The target is a lasso peptide biosynthesis PqqD family chaperone from Actinomycetes.

Target sequence: MTVRLPEHVTLVPVPGSEEGDRPAAVLLDGRTGDYWQLNATAHLVLSALLDGASSGEAARALVDAHPEAAGRAQADVDEIVAGLTTAGLIE

Starting nanobody, numbered sequentially along the chain: EVQLQASGGGLVQPGGSLRLSCAASGIILSDYDVSWYRQAPGKQREVVATIKITGRTEYQDSVEGRFTISRDMAKNTVYLQMNSLKPEDTAVYFCNAGNYHIQHPEYWGQGTQVTVSS

The two are predicted to dock like this:
Amino acid sequence: MTVRLPEHVTLVPVPGSEEGDRPAAVLLDGRTGDYWQLNATAHLVLSALLDGASSGEAARALVDAHPEAAGRAQADVDEIVAGLTTAGLIE
Amino acid sequence: EVQLQASGGGLVQPGGSLRLSCAASGIILSDYDVSWYRQAPGKQREVVATIKITGRTEYQDSVEGRFTISRDMAKNTVYLQMNSLKPEDTAVYFCNAGNYHIQHPEYWGQGTQVTVSS
């Protein structure tokens, strides 16, 4: 799986997100100014995929960071990829 | 303009069935996680059932086996089939379209009243 951001889409990590209701990262469309807020799970998964991880490797990274997610990690990865793809935020 | 229209509520006797519909314009519901919530008088709104963008479904324990969430992509509509209804299912039911992991505008429908009474 070769996931990349379109040239006009930027991933911006948000420092200190674990301290409340702040997003873990933002995807910004530089053409329109639209933005999408990623929770910690989505940021972790997208970062792994952008670094060349497979879908299964991203699920393992999620389980390693959050062992309680073991039963749903692959489903979460699939849902995140589907959501990002549908929104035109990854290719 | 995005609109979610929830319908199909009504008065039904215990053991009866209803089918709620959430029809959308302005968005494609299959691009979202779609949930049904309910709120009984004096209680907090709670999620009842969700159909994820991938088609995977989740249910509140108290309704699992009795309620079924589904979607019809051709009609841009999500349904909640409610069987074996009980008085404790009495509430206003709301549909929501959003994404738990990727927050870009979520949308709420107006509620539809479900009353289960003898």

All structures and outcomes here are model-based predictions, and none has been tested experimentally.

The first variant, Ile53Leu/His101Glu, changes CDR2 and CDR3 of the starting nanobody, which has no reliable pose from which to read contacts. Benchmarked against that design, it ranks lower for predicted binding. It also lacks a reliable pose, so the cause is unclear, and both mutations are dropped.

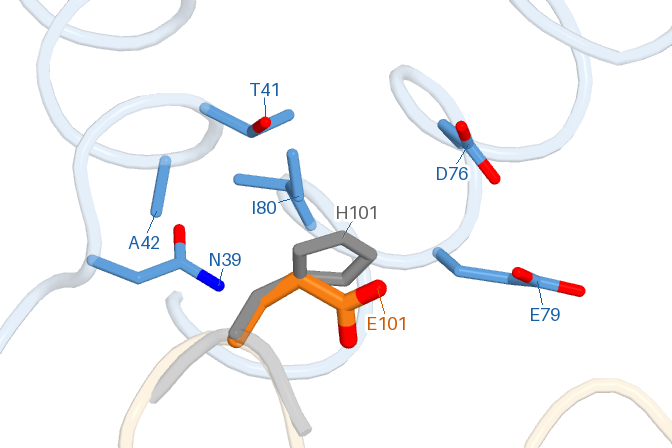
His101Glu near target Asn39, Thr41 and Asp76, with the old side chain in gray, the new in orange and target residues in blue. Only one of the repeated predictions is pictured each time, with dashes for its possible hydrogen bonds; only those that persist from model to model count as bonds in the text.

Ile53Met changes only the CDR2 position, whose contacts are still unknown. When it is modeled, the complex is stabilized. A well-defined pose emerges, with Met53 against the target's helical Ala82 and Gly83. Flexible, nonpolar methionine may settle easily onto these small residues. This variant becomes the running best.

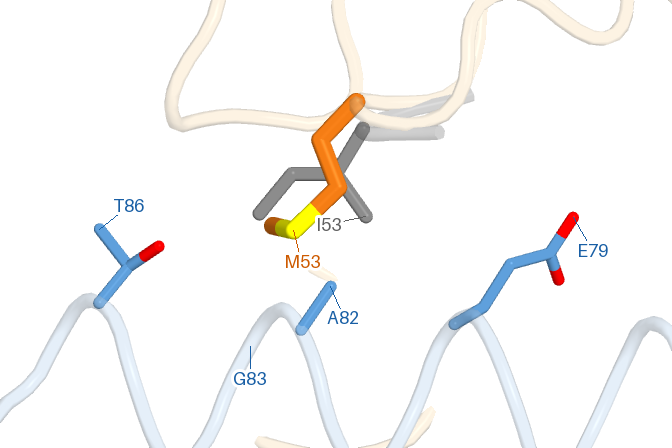
Ile53Met with target Glu79, Ala82 and Gly83.

Arg56Met/His101Asp/Gln103Arg alters three contacts. In CDR2, Arg56 rests on target Ala75 and forms a salt bridge with target Glu79. In CDR3, His101 hydrogen-bonds to target Asn39 and packs against it and target Thr41, Asp76 and Ile80, while Gln103 makes a backbone hydrogen bond with target Gln37. In the presence of these mutations, predicted binding appears greatly diminished. The pose becomes uncertain. Losing a salt bridge and placing an acid near target Asp76 could both contribute, and the variant is discarded.

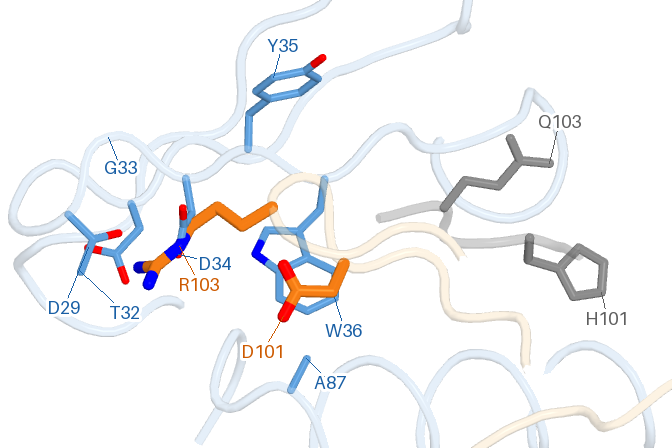
His101Asp/Gln103Arg laid onto the earlier pose, with target Asp34, Tyr35 and Trp36.

Asp31Pro/Arg56Lys/Asn99Gly replaces CDR1's Asp31, which lies against target Thr86, the salt-bridging Arg56, and CDR3's Asn99, which grazes target Gly83. Benchmarked against the running best, it ranks far lower for predicted binding. No dependable pose remains. Proline restricts a backbone and glycine loosens it, so the loops may be disturbed, but no single mutation can be blamed.

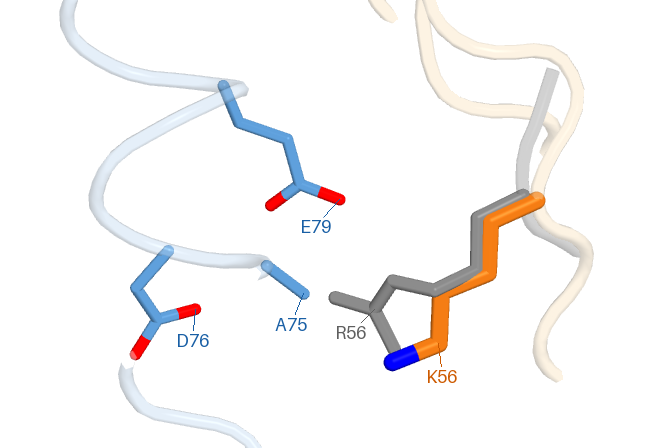
Arg56Lys laid onto the earlier pose, with target Ala75, Asp76 and Glu79.

Tyr100Glu/Gln103Asp puts two acids into CDR3, where Tyr100 only brushes target Asn39 and Gln103 pairs with the backbone of target Gln37. When the pair is modeled, the complex is essentially unaffected. Glu100 forms a salt bridge with target Arg72 but sits near the target's acidic Asp76 and Glu79. Asp103 keeps the backbone bond and packs on target Gln37. Elsewhere, binder Lys52 approaches the like-charged target Arg72, and binder Ile102 and His104 lose packing on target Ile80 and Tyr35, respectively. Gains and losses seem to cancel, and the Ile53Met design remains the running best.

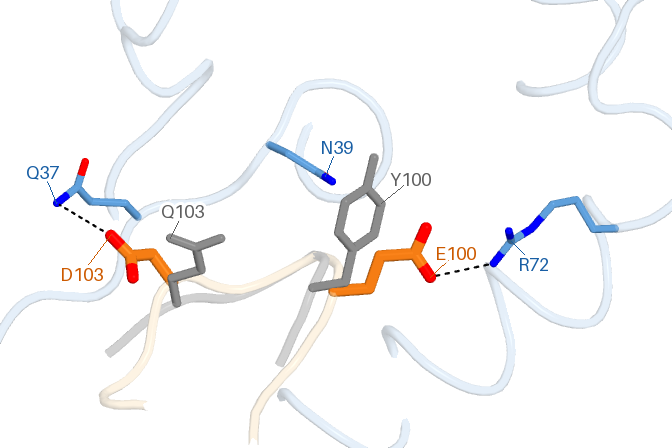
Tyr100Glu/Gln103Asp with target Gln37, Asn39 and Arg72.

Gln103Asp is next tried alone, at the residue bonded to target Gln37. In its presence, predicted binding appears sharply diminished. The model no longer places the nanobody with confidence. A backbone bond needs no particular side chain, so the contacts do not explain this, though aspartate's effect evidently depends on the surrounding sequence.

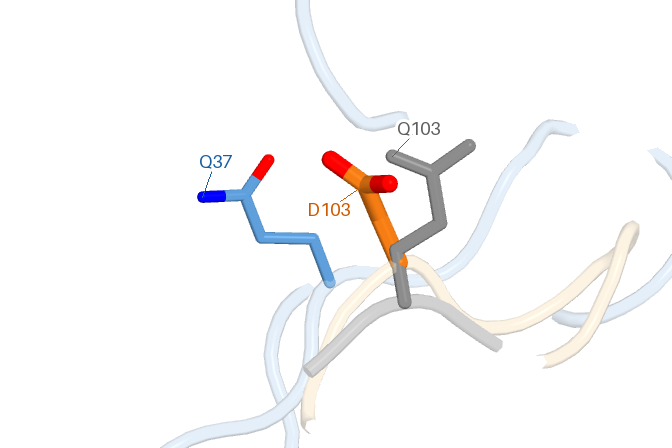
Gln103Asp with target Gln37.

Arg56Tyr puts an aromatic ring in place of the side chain that spans target Ala75 and Glu79. Benchmarked against the running best, it ranks far lower for predicted binding. The pose is unresolved, plausibly because neutral tyrosine cannot replace the salt bridge.

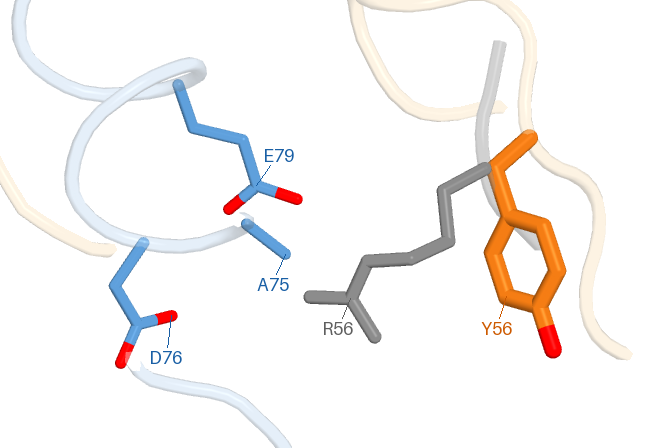
Arg56Tyr with target Ala75, Asp76 and Glu79.

Arg56Lys, now alone, keeps a positive charge at the position facing target Glu79. When it is modeled, the complex is strongly destabilized. Again no clear pose is found. Charge alone seems insufficient: arginine's longer reach and flat guanidinium group, which can donate several hydrogen bonds, probably matter too. Arg56 stays.

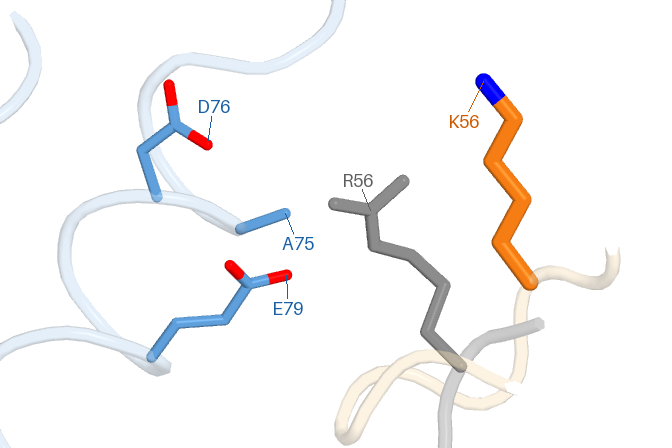
Arg56Lys with target Ala75, Asp76 and Glu79.

Tyr100Glu by itself replaces the ring that lightly contacts target Asn39. In its presence, predicted binding appears diminished. Glu100 lies near target Asp76, this time without the salt bridge to target Arg72. Repulsion with nothing to offset it is the likely cost, and the mutation is set aside.

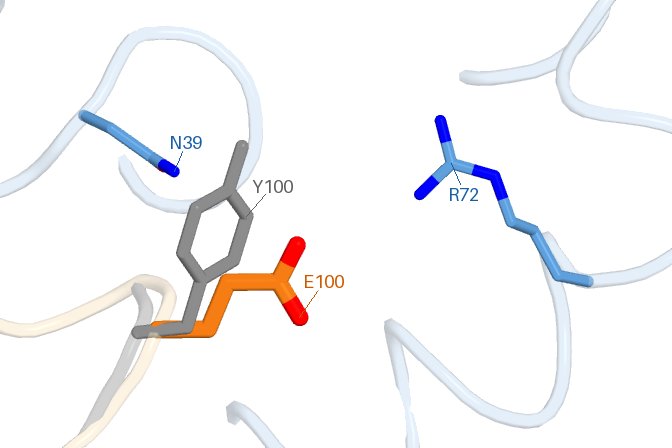
Tyr100Glu with target Asn39 and Arg72.

Asn99Arg puts a long, charged side chain where asparagine just reaches target Gly83. Benchmarked against the running best, it ranks far lower for predicted binding. No convincing pose results. As the variant containing Gly99 also fared poorly, asparagine may help shape CDR3, although its faint contact explains little.

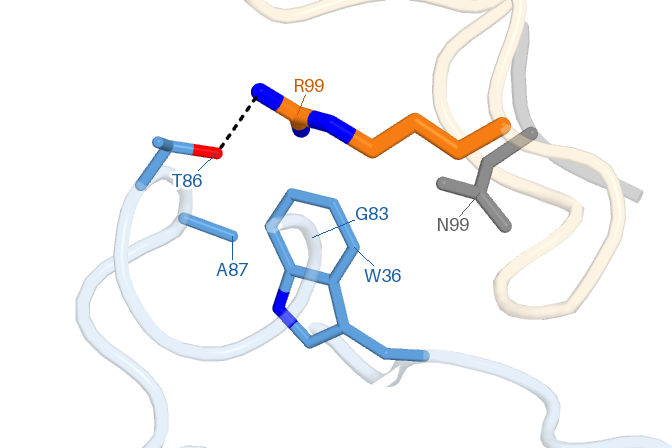
Asn99Arg with target Trp36, Gly83 and Thr86.

Thr54Arg enlarges a CDR2 residue that packs against target Glu79. When it is modeled, the complex is destabilized. The pose is uncertain, even though a positive charge might be expected to suit this acidic helix. Arginine may be too bulky for the spot, and Thr54 is retained.

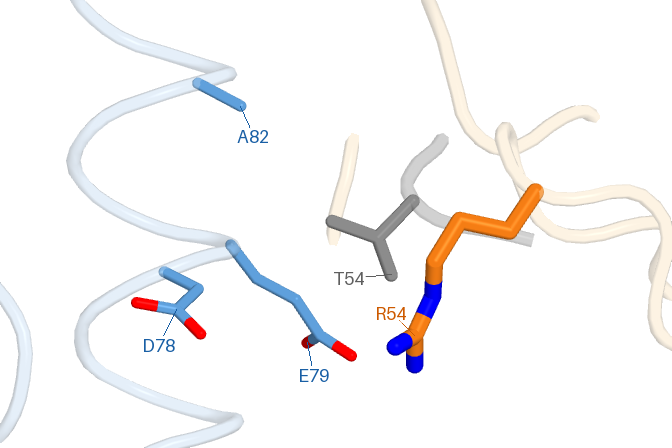
Thr54Arg with target Asp78, Glu79 and Ala82.

Gln103Ala trims the residue whose backbone pairs with target Gln37. In its presence, predicted binding appears greatly diminished. No firm pose survives. Alanine could make the same backbone bond, so the side chain may act indirectly, perhaps through loop conformation. The running best still carries only Ile53Met.

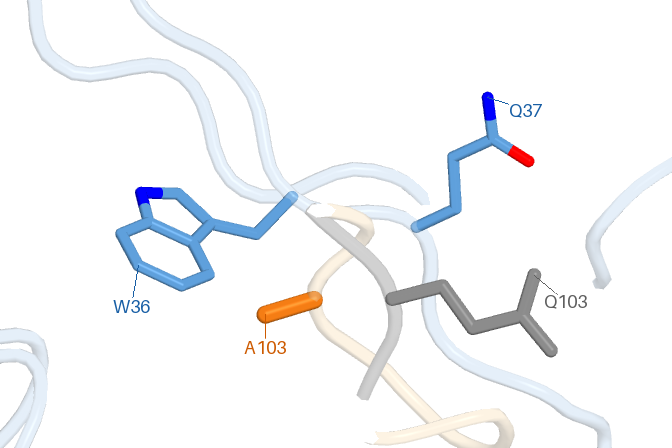
Gln103Ala laid onto the earlier pose, with target Trp36 and Gln37.

Val34Thr/Met53Ile/Tyr100Glu touches all three binder loops. Val34 in CDR1 has no lasting target contact, Met53 covers target Ala82 and Gly83, and Tyr100 skims target Asn39. Benchmarked against the running best, this variant ranks higher for predicted binding. Thr34 also stays off the target, and the restored Ile53 packs on target Glu79 and Ala82, so methionine is not required. Glu100 gains a backbone hydrogen bond to target Asn39 and the salt bridge to target Arg72, which may outweigh its closeness to target Asp76 and Glu79. Binder His101 stops packing on target Asp76. No one mutation can take the credit, and all three enter the new running best.

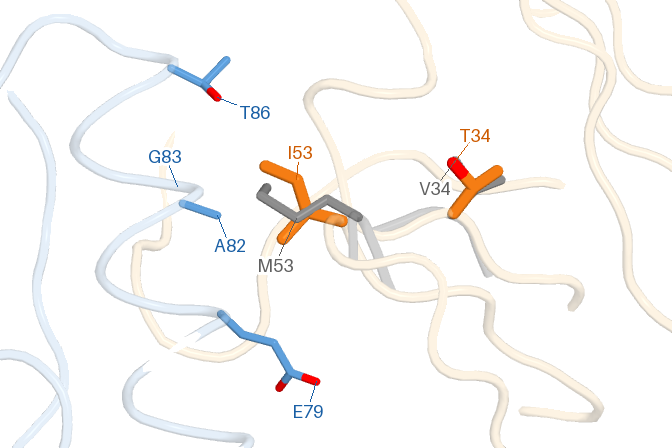
Val34Thr/Met53Ile with target Glu79, Ala82 and Gly83.

Ile53Gly/Ile102Leu removes the side chain lying on target Glu79 and Ala82 and reshapes CDR3's Ile102, which nestles among target Trp36, Leu38, Gly83 and Leu84. When the pair is modeled, the complex is severely destabilized. The nanobody has no settled placement. Glycine gives up nonpolar packing, and leucine's different branching may fit the hydrophobic patch poorly. Neither is kept.

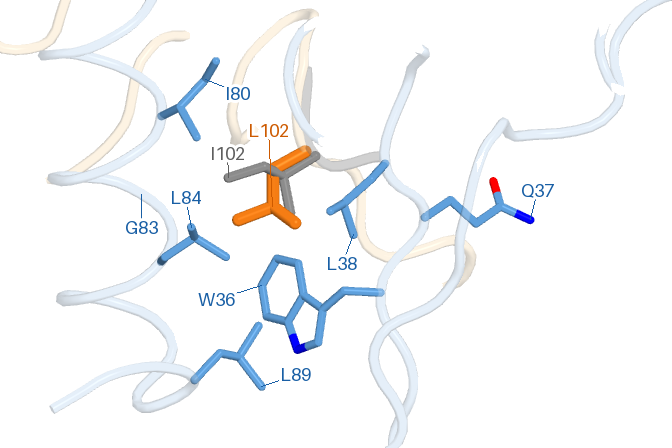
Ile102Leu with target Trp36, Leu38, Gly83 and Leu84.

Thr54Asp introduces an acid where threonine now contacts target Asp78 and Glu79. In its presence, predicted binding appears much diminished. The pose is unreliable, probably because like charges repel. Together with Thr54Arg, this suggests that a small, neutral residue suits the site.

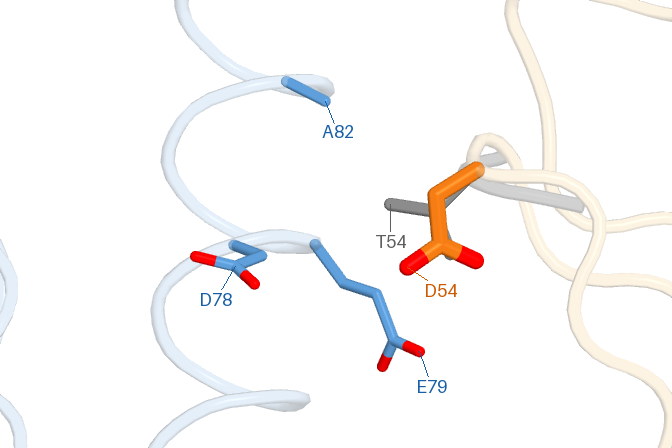
Thr54Asp laid onto the earlier pose, with target Asp78, Glu79 and Ala82.

Lys52Leu/Pro105Leu replaces CDR2's Lys52, which packs on and salt-bridges target Glu79 while lying near target Arg72, and CDR3's Pro105, which grazes target Trp36. Benchmarked against the running best, it ranks far lower for predicted binding. The pose shifts, with Leu52 off the target and Leu105 against target Gly83. Binder Asp31 meets target Ala82 and binder Asn99 bonds to the backbone of target Glu79, but binder Asp33 comes close to that residue's negative charge. Meanwhile, binder Ile53 leaves target Ala82, and binder Thr54 and Arg56 lose their packing and salt bridge with target Glu79. CDR2's weakened hold on the helix likely explains the drop, and the variant is discarded.

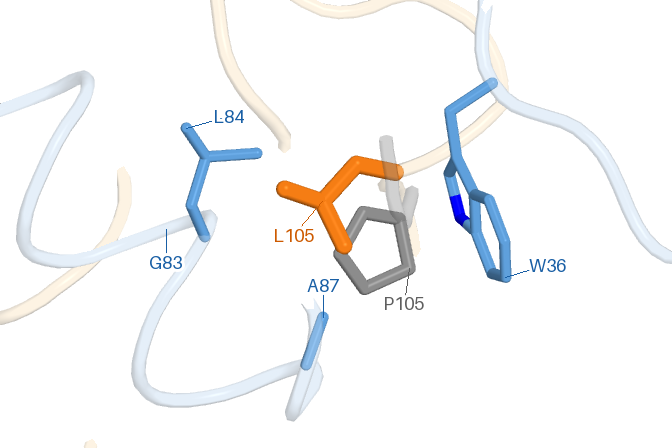
Pro105Leu, with the old binder laid onto the new pose, near target Trp36, Gly83 and Leu84.

His101Val/Ile102Leu changes the middle of CDR3. His101 hydrogen-bonds to target Asn39 and Asp76 and packs on target Asn39, Thr41 and Ile80, while Ile102 fills the patch around target Trp36 and Leu84. When both mutations are modeled, the complex is strongly destabilized. No trustworthy pose emerges. Valine cannot make side-chain hydrogen bonds, but Leu102 may share the blame, so both original residues stay.

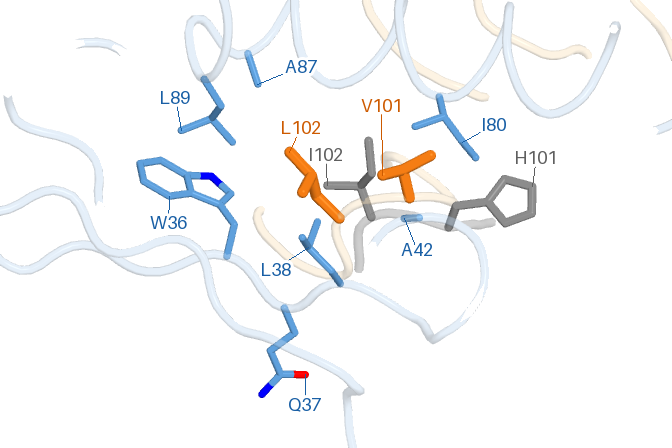
His101Val/Ile102Leu with target Trp36, Leu38 and Ile80.

Asp31Leu/Lys52Gly alters a marginal contact with target Thr86 and removes the lysine lying along target Glu79. In the presence of this pair, predicted binding appears greatly diminished. The pose is again undefined. Losing Lys52's more extensive contact is a plausible cause, though it is not isolated, and the running best is unchanged.

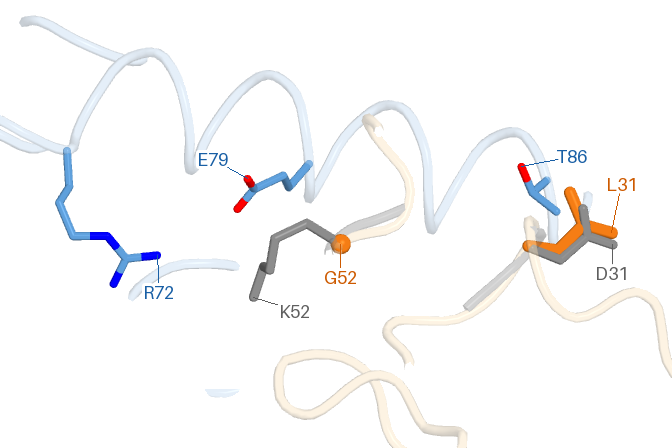
Asp31Leu/Lys52Gly laid onto the earlier pose, with target Arg72, Glu79 and Thr86.

Gln103Asp/Pro105Lys changes the residue paired with target Gln37 and the proline at the edge of target Trp36. Benchmarked against the running best, it ranks far higher for predicted binding. Asp103 preserves the backbone bond, and Lys105 makes no persistent target contact. Between them, binder His104 gains a hydrogen bond and packing with target Asp34, while binder Lys52 loses its salt bridge to target Glu79. Replacing proline may let CDR3 lie better along the target's strand, but neither mutation is tested alone in this background. Both are carried forward.

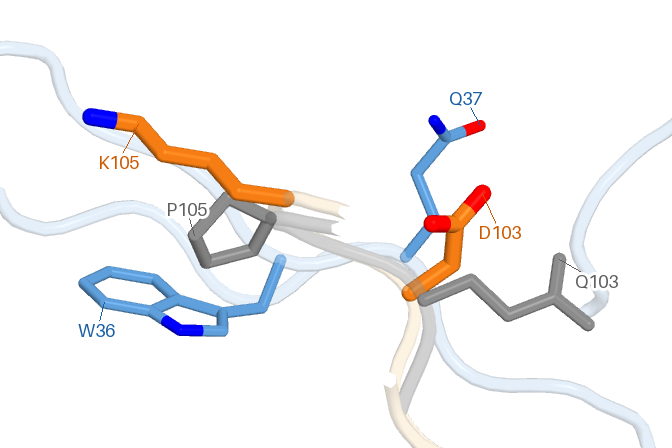
Gln103Asp/Pro105Lys with target Trp36 and Gln37.

This variant is the overall best. It differs from the start by Val34Thr/Tyr100Glu/Gln103Asp/Pro105Lys, has a confidently modeled interface, and is predicted to bind far better.

Final sequence: EVQLQASGGGLVQPGGSLRLSCAASGIILSDYDTSWYRQAPGKQREVVATIKITGRTEYQDSVEGRFTISRDMAKNTVYLQMNSLKPEDTAVYFCNAGNEHIDHKEYWGQGTQVTVSS

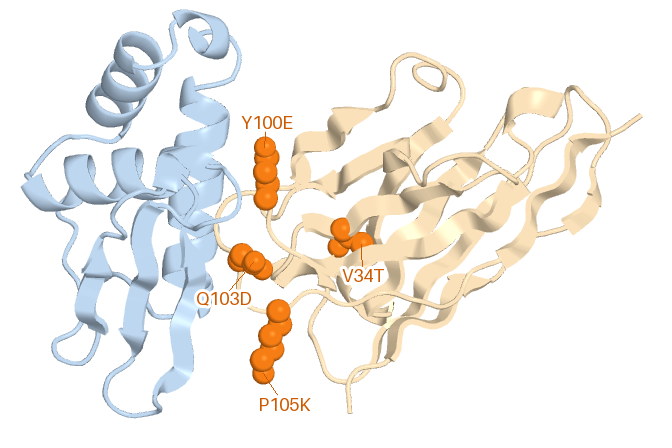
The whole final complex, with the target in pale blue, the binder in pale orange and side chains that differ from the start as orange spheres.

For this target, the predictions favor a CDR3 that runs along the strand, with backbone hydrogen bonds from binder positions 101 and 103 to target Asn39 and Gln37. They favor histidine at 101 for its mix of hydrogen bonding and packing, isoleucine at 102 against target Trp36, Leu38, Gly83 and Leu84, and histidine at 104 to engage target Asp34 and Trp36. Glutamate at 100 is acceptable when it reaches target Arg72. Aspartate at 103 is favored only in combination, best with Glu100 and Lys105.

On the target's helix, the predictions favor CDR2 gathered around Glu79: arginine at 56 for the salt bridge, lysine at 52 for packing, a nonpolar isoleucine or methionine at 53, and small, neutral threonine at 54. They argue against replacing Arg56, even with lysine, against charged residues at 54, arginine at 99 or alanine at 103, and against acids near the target's Asp76, Asp78 and Glu79 without a compensating partner.